# Mutating a minibinder against a Caulobacter IclR-type protein

Our target is an HTH iclR-type domain-containing protein from an unclassified Caulobacter.

Target sequence: MKRRKTPFIARHHLNLGADYALRLIRVFTDLFDGDVGLALVFIAAAQAGTEHLRQSADYLESFAGEFFPDDLRRPISVSALARSLGLPVETTRRHVVKLAAGGYVRRTTNGGVIITSDILVRDDIQKVAGLNASNMERLIDGLMRAPKGR

Starting minibinder: SLEDLTEAELIRRIREVREELEDDAGDDDDDELDFARAVFHIAPAFPFIFGGGAKRVFIKLLEFLRELRR

The predicted pose of the binder on its target:
């Protein structure tokens, strides 16, 4: 890297990212009646299960307009979830128990946490997914428009 | 019109433009392209976690990538 990024571009992209992150957290927190801990654990579990798929252009194209197949999803342990979120393991486990009782996650026989397509098709989750798609459109619109200044 | 494409066609075109940008990246444009690419690794994947219906997101992403290619 021979040249510094301009402060204007870096600030604009950071602000867009922060705006998106706050809106994402808000729509999932509303899904869980104001419990941000449940929202964060749910999002982290969903992200972890598909990370290897989302990084593949072939999978993205092959499953356009569909959920990724459940058998390609990877369960995540409670300890790995806690580590990824910077939360105590015991706090994370209690959130997982509540999510499972509400039907928002499944526990595997090995104790892992997974979110399958039968969960993702629920009306309440699809409503939040639609709201988050609008948040992503807002993010991309911000990137498309030249920042004011100059 | 991009509105006439399917989601699969939009994703394929997004892949093609992204690969062109990655192949054409030179020393002069690396910093700006690196930041834009990092943002794109997050944005297109999220709908696949929670299901489809993201056509408008893919249209906007393709439009953005075409602007970077210019």
């Amino acid at each position: 890297m021979k040249r510094r990024k301009t402060p204007f571009i870096a600030r604009h992209h950071l602000n867009l990212g922060a705006d998106y992150a706050l809106r994402l957290i808000r729509v999932f927190t509303d899904l869980f009646d104001g419990d941000v801990g449940l929202a964060l654990v749910f999002i982290a579990a969903a992200q972890a299960g598909t990370e290897h798929l989302r990084q593949s252009a072939d999978y993205l194209e092959s499953f356009a307009g569909e959920f990724f197949p459940d058998d390609l999803r990877r369960p995540i342990s409670v300890s790995a979830l806690a580590r990824s979120l910077g939360l105590p393991v015991e706090t994370t486990r209690r959130h997982v128990v509540k999510l499972a009782a509400g039907g928002y996650v499944r526990r595997t026989t090995n104790g892992g946490v997974i979110i399958t397509s039968d969960i993702l098709v629920r009306d309440d989750i699809q409503k939040v997914a639609g709201l988050n798609a609008s948040n992503m459109e807002r993010l991309i619109d911000g990137l498309m428009r030249a920042p004011k200044g100059r | 019109s991009l509105e006439d494409l399917t989601e699969a066609e939009l994703i394929r075109r997004i892949r093609e433009v992204r690969e062109e940008l990655e192949d054409d990246a030179g020393d002069d444009d690396d910093d700006e392209l690196d930041f834009a690419r990092a943002v794109f690794h997050i944005a297109p994947a999220f709908p696949f976690i929670f299901g489809g219906g993201a056509k408008r997101v893919f249209i906007k992403l393709l439009e953005f990538l075409r602007e970077l290619r210019r």

Every structure and binding outcome here is a prediction, with no experimental measurement behind it.

## 1. R56G

The predicted verdict on R56G in the binder: binding holds steady against the reference, meaning our best design so far, for now the starting one. In helix 3, R56 forms a salt bridge with target E137, which glycine only grazes. Binder F35 picks up target L139. The bridge looks dispensable, perhaps because water competes for such charges.

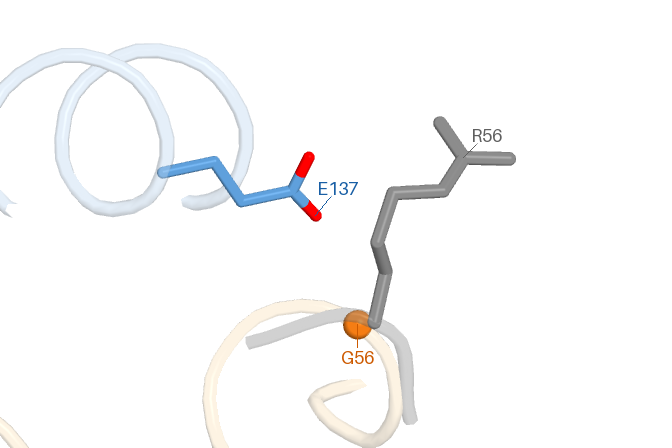
R56G beside target E137, with the old side chain gray, the new one orange and target residues blue. Throughout, dashed lines are the polar contacts of just the one model drawn; the text counts only contacts that most of the models share.

## 2. A45I

Variant A45I behaves, in the prediction, like the reference. This helix 2 alanine has no consistent partner, while isoleucine reaches target R54. Arginine's carbon stem can accommodate a hydrophobic neighbor, but the added contact brings no clear return.

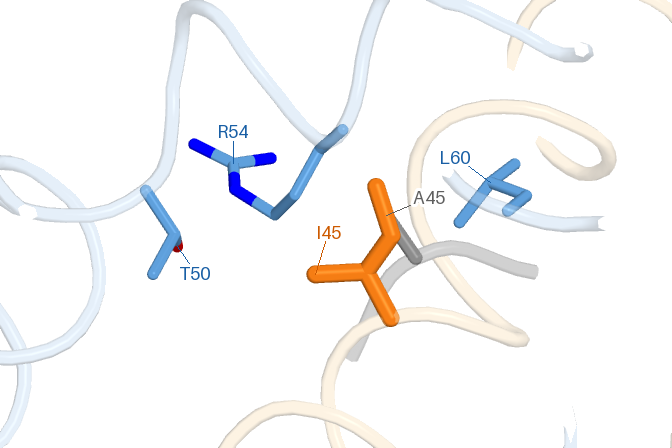
A45I with target T50, R54 and L60.

## 3. A45T/F46A

Next is A45T/F46A, in helix 2, and predicted binding holds. Threonine brushes target Q47 and R54. Binder F46 rests against target M136, whereas the alanine just skims target A129 and A133, and the binder repositions. That movement may compensate for the missing ring.

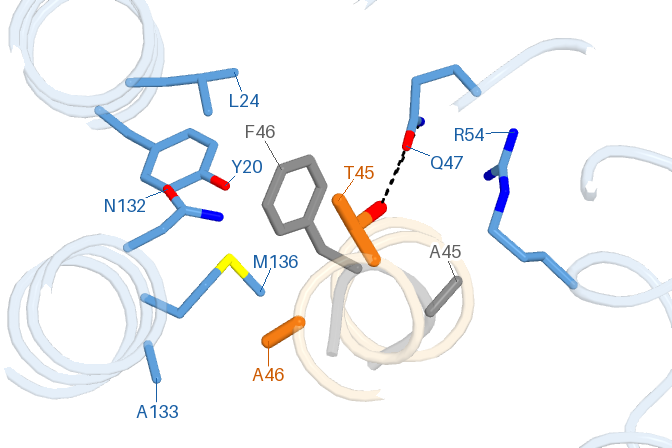
F46A and A45T with target Y20, L24, Q47, R54 and M136.

## 4. A45S/R56Q

Carrying A45S/R56Q, the binder is predicted to bind like the reference. Serine's hydroxyl gives position 45 a hydrogen bond to target R54, while glutamine at 56 gives up the salt bridge to target E137. The effects could cancel, though the earlier variants suggest that both are small.

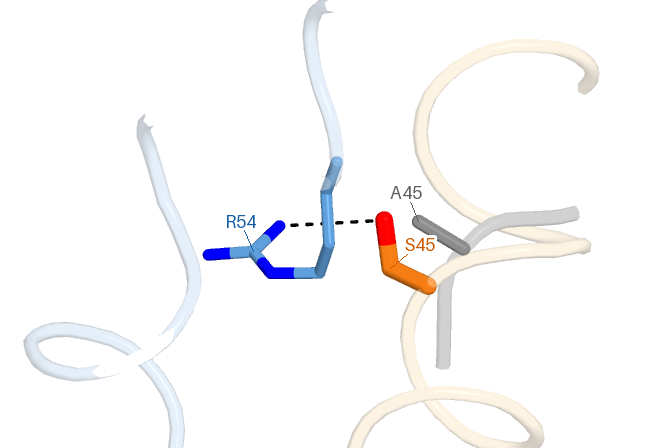
A45S beside target R54.

## 5. A45V/F64V

After A45V/F64V, the binder is expected to hold the target more loosely than the reference does. Valine at 45 meets target R54, as isoleucine did harmlessly. In helix 3, F64 covers target L143 and M144; the shorter valine touches I140 and M144 but misses L143. I suspect the lost ring, although neither mutation is tested alone.

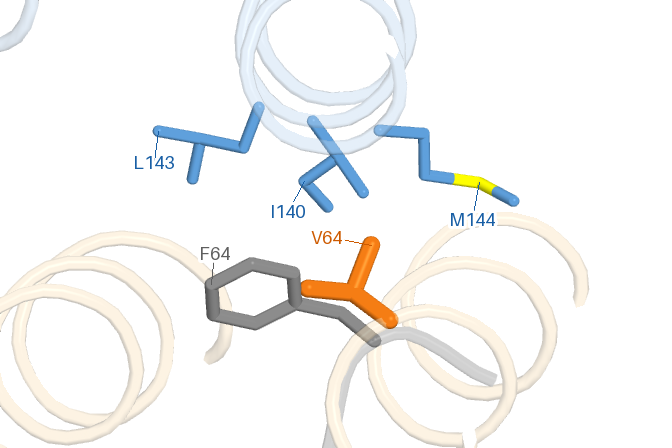
F64V with target I140, L143 and M144.

## 6. F35M/P44V/F48Y

The predicted verdict on F35M/P44V/F48Y, all in helix 2: binding improves. Flexible M35 keeps the old ring's contact with target H13 and adds L143. V44 reaches target L60, where proline had no regular partner. Y48 retains phenylalanine's contacts with target L60 and F68, adds R54 and A64, and hydrogen-bonds to the L60 backbone. Tyrosine plausibly suits a site offering both hydrophobic surface and a polar backbone group.

The binder also settles differently, losing I11's contact with target E61 and R15's salt bridge to target D58. We can't divide the credit among the mutations; all three enter the new reference.

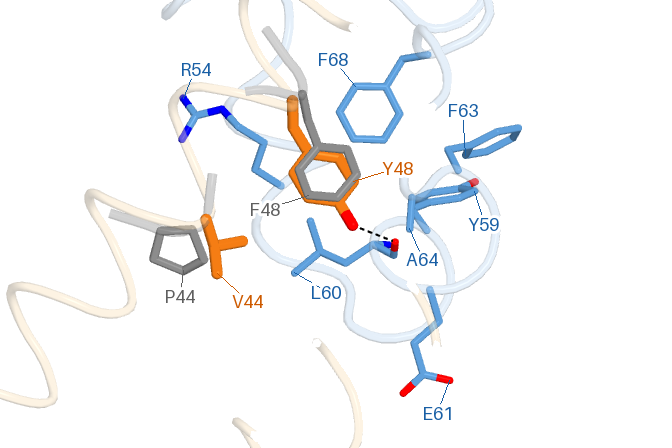
F48Y and P44V with target R54, L60, A64 and F68.

## 7. E67Q

Variant E67Q is predicted to be an improved binder. Near the end of helix 3, glutamate already lies against target M144. Glutamine stays there and adds a hydrogen bond to that residue's backbone, while binder F64 gains target I140. The likely reason is that an amide can donate a hydrogen bond to a carbonyl, which a charged carboxylate cannot. Q67 joins the reference.

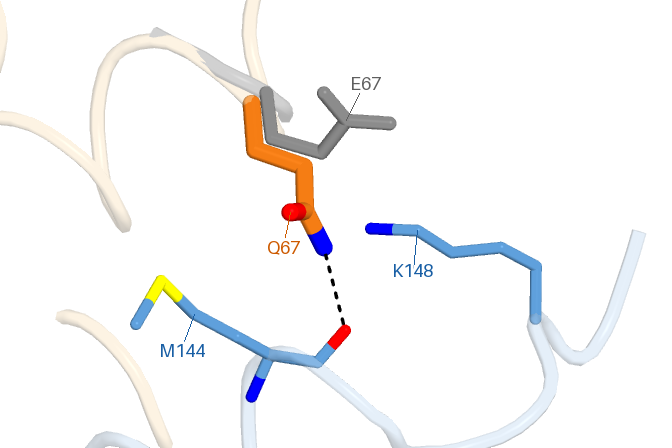
E67Q with target M144 and K148.

## 8. D24E/F46W

We turn to D24E/F46W, and predicted binding worsens. Position 24, in helix 1, stays clear of the target with either acid. Binder F46 now rests on target L24, and tryptophan extends to F28 and N132. Meanwhile binder Y48 trades target R54 for F63, and binder E7 loses target A64. The larger ring may be disturbing the fit elsewhere.

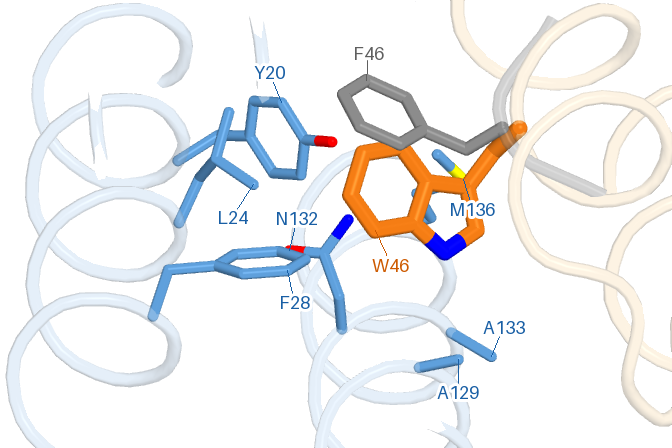
F46W with target L24, F28 and N132.

## 9. D31E/F46W

Carrying D31E/F46W, the binder is predicted to bind worse than the reference. In helix 2, D31 only skims target A10 and H13, whereas the longer glutamate settles against I9 and A10. W46 goes beyond target L24 to F28, A129, N132 and M136, and hydrogen-bonds to the A129 backbone. Binder Y48 again gains target F63. These richer contacts don't explain the decline, but tryptophan is the common factor with the previous variant.

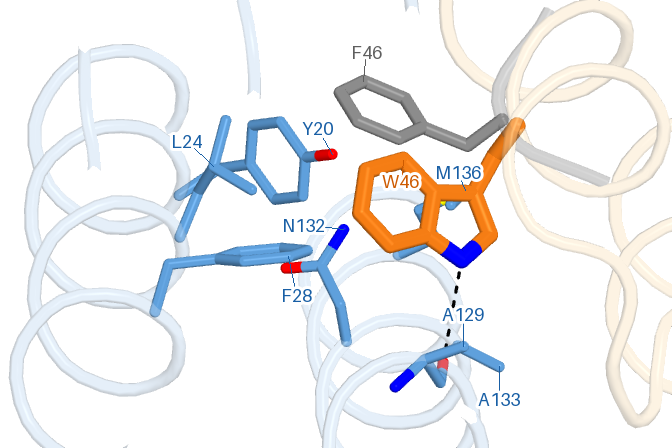
F46W with target L24, F28, A129, N132 and M136.

## 10. D31E/F40Y

After D31E/F40Y, the modelled binder holds on more tightly than the reference does. E31 merely brushes target A10, much as aspartate did. Also in helix 2, Y40 grazes target L60, where phenylalanine had no lasting contact, and binder I11 gains L60 too. Such light touches leave the improvement largely unexplained. Both mutations go into the reference.

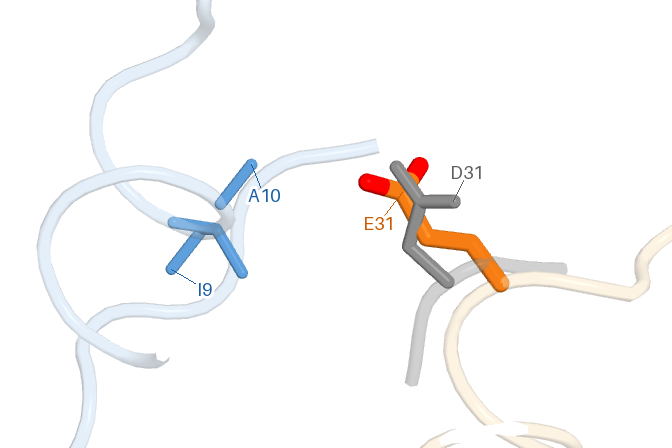
D31E with target I9 and A10.

## 11. Y48K/G51S

The predicted verdict on Y48K/G51S: binding is far worse. The variant cannot be placed reliably on the target, so we can only discuss what is removed. Y48 supplied a ring against target R54, L60, A64 and F68, plus a backbone hydrogen bond. Charged, flexible lysine seems a poor substitute. Loop residue G51, lightly touching target F67 and Q126, might also need glycine's backbone freedom.

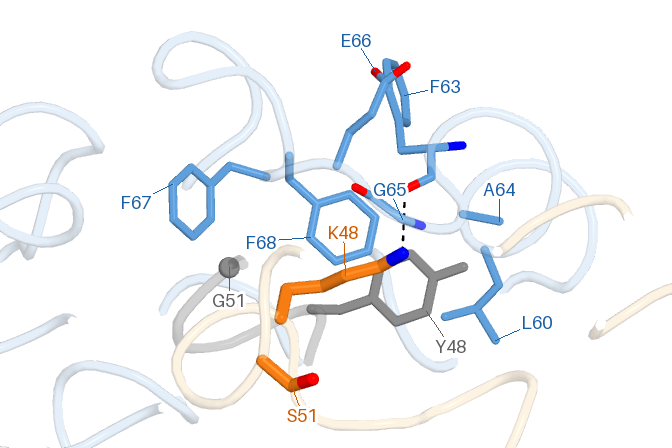
Y48K and G51S with target L60, A64, F67 and F68.

## 12. A45L

Variant A45L behaves as a weaker predicted binder. In this reference, A45 already touches target R54. Leucine keeps that same partner, while binder A43 loses target M136. Isoleucine was tolerated before the binder shifted, so I infer that either the present arrangement leaves less room or leucine's shape fits poorly.

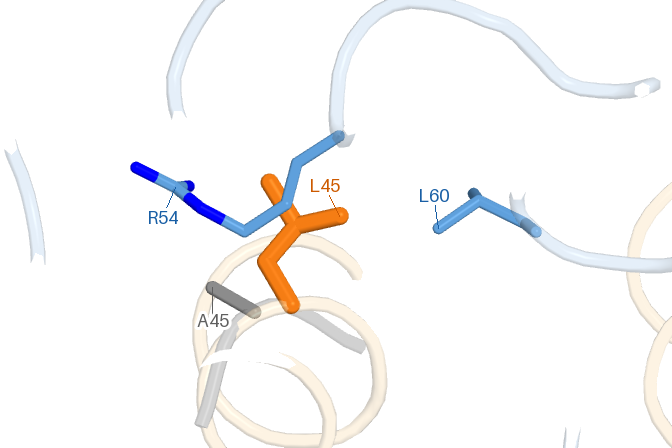
A45L with target R54 and L60.

## 13. G52W

Now G52W, and predicted binding is about unchanged. The loop glycine hardly reaches target F67 and Q126, while tryptophan spreads across A129, A133 and M136. Binder E31 and V39 gain target A10 and I140, respectively, but binder A43 loses target M136 and binder F50 loses target I43. The ring appears to exchange one set of contacts for another.

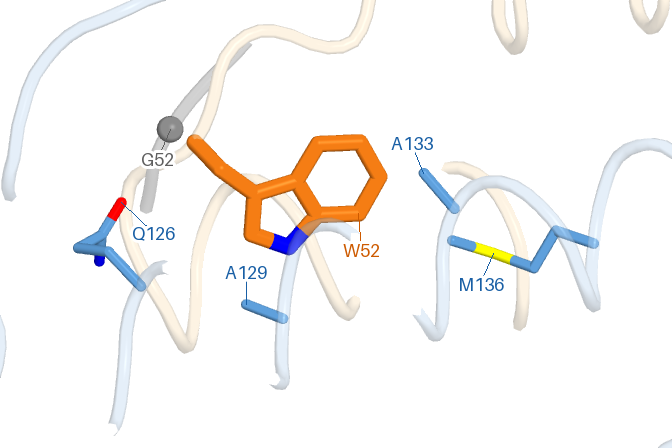
G52W with target Q126, A129, A133 and M136.

## 14. R66Q

Carrying R66Q, the binder is expected to match the reference. Neither side chain at this helix 3 position engages the target, which probably explains the tolerance. Elsewhere, binder E7 hydrogen-bonds to the backbone of target G65, and binder R70 approaches the like-charged target K148, with no clear net effect.

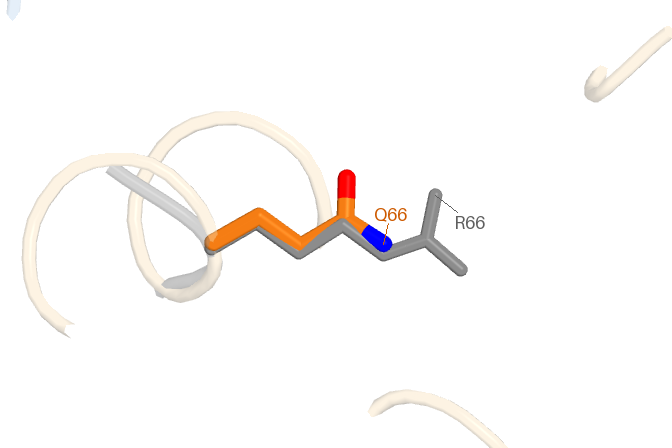
R66Q, with no target residue near enough to draw.

## 15. I49E

After I49E, the binder's predicted grip is looser than the reference's. In helix 2, I49 nestles against target A46, Q47 and R54. Glutamate forms a salt bridge with R54 and keeps Q47, but loses A46. Binder I42 and A43 also leave target M136, and binder Y48 leaves R54. Despite some new contacts elsewhere, the charge pair apparently cannot repay the lost hydrophobic fit and the cost of shedding water.

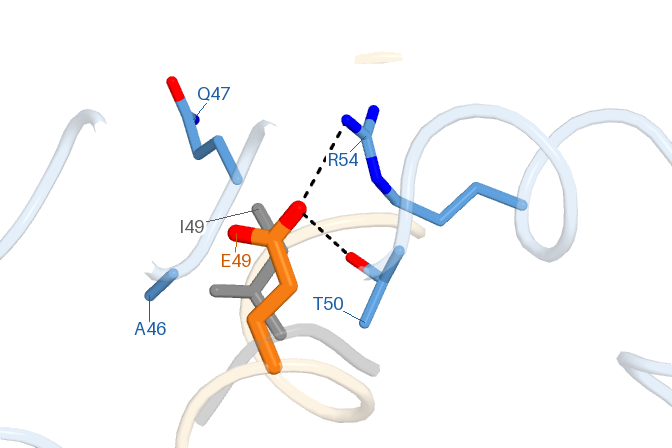
I49E with target A46, Q47, T50 and R54.

## 16. D34A/V39I/F46W

The predicted verdict on D34A/V39I/F46W, all in helix 2: binding is much worse. Position 34 stays off the target. I39 extends valine's contact with target L143 to L139 and I140, and W46 adds target F28, I43 and M136 to L24. Among the losses, binder R12, Y48 and I49 part from target E61, R54 and Q47, respectively. Two enlarged side chains may together overfill the interface.

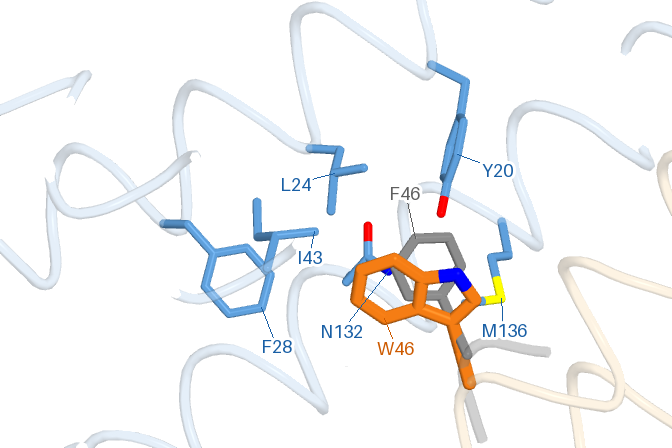
F46W with target L24, F28, I43 and M136.

## 17. R37K/F46W/A54L

Variant R37K/F46W/A54L is predicted to be a severely compromised binder. Position 37, in helix 2, has no target partner as arginine or lysine. W46 keeps target L24 and adds Q47, and the loop's new leucine reaches target A133, which alanine did not. Binder I11 loses target L60 and E61, while binder V39 slides from target L143 to L139 and I140. Added bulk may again be displacing the binder, though we can't assign it to one mutation.

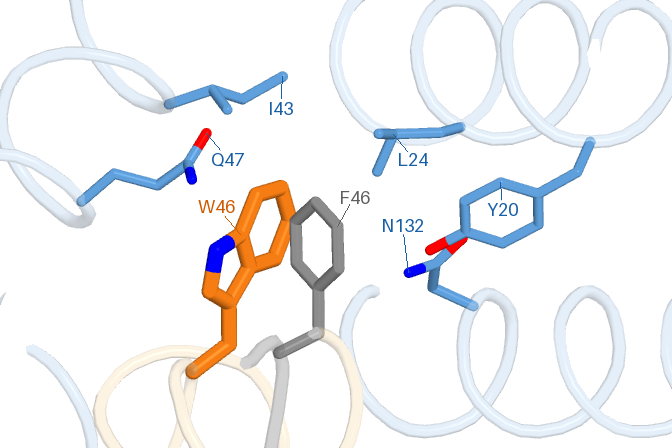
F46W with target Y20, L24, I43 and Q47.

## 18. Y48K/F64L

Here we have Y48K/F64L, and predicted binding falls sharply. No trustworthy arrangement of the complex emerges. The mutations remove both the tyrosine beside target L60 and F68 and the phenylalanine over target I140, L143 and M144. Lysine at 48 accompanies the same collapse in variant 11, making it the stronger suspect, though the smaller leucine may contribute.

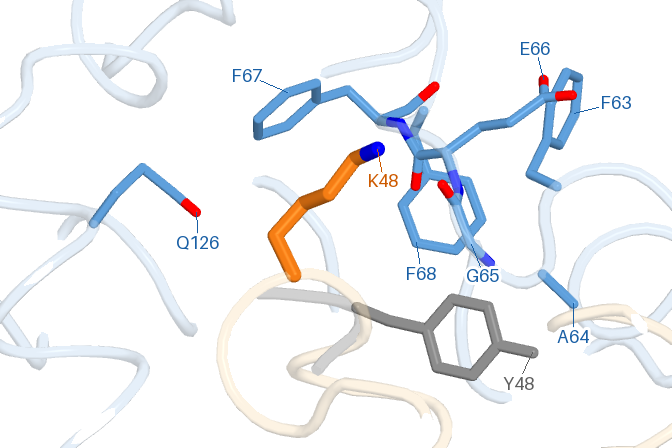
Y48K, laid onto the earlier design's pose, with target F63, A64, F67 and F68.

## The resulting design

The best design is variant 10, carrying D31E/F35M/F40Y/P44V/F48Y/E67Q. Its predicted binding is far better than that of the starting design, and its interface is modelled with confidence.

Final sequence: SLEDLTEAELIRRIREVREELEDDAGDDDDEELDMARAVYHIAVAFPYIFGGGAKRVFIKLLEFLRQLRR

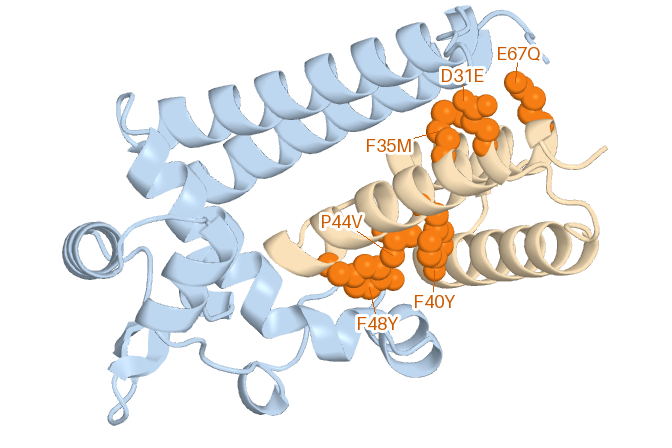
The final complex, with the target pale blue, the binder pale orange and side chains that differ from the start as orange spheres.

## What this target wants

The predictions favor a well-fitted hydrophobic surface, with hydrogen bonds to the target's backbone. In helix 2, that means a tyrosine at 48 against target L60 and F68, and a branched hydrophobe at 49 against target A46, Q47 and R54. Binder F50 meets target F28, F42 and I43, although no variant tests it. Binder M35 and V39 cover target L143, and V44 covers target L60.

In helix 3, the predictions favor keeping the ring at 64 over target I140, L143 and M144, and a neutral amide at 67 for the M144 backbone. Q67 is the only improvement traced to a single mutation. Binder R12 and K60 make untested salt bridges to target E61 and D141, while positions 52, 56 and 66 tolerate the changes tried.

The predictions argue against lysine at 48, glutamate at 49 and leucine at 45. They also disfavor tryptophan at 46: it is never tested alone, but every variant carrying it is computed to bind worse, even as the ring gains neighbors. On this target, a new contact seems worthwhile only if the rest of the interface stays well seated.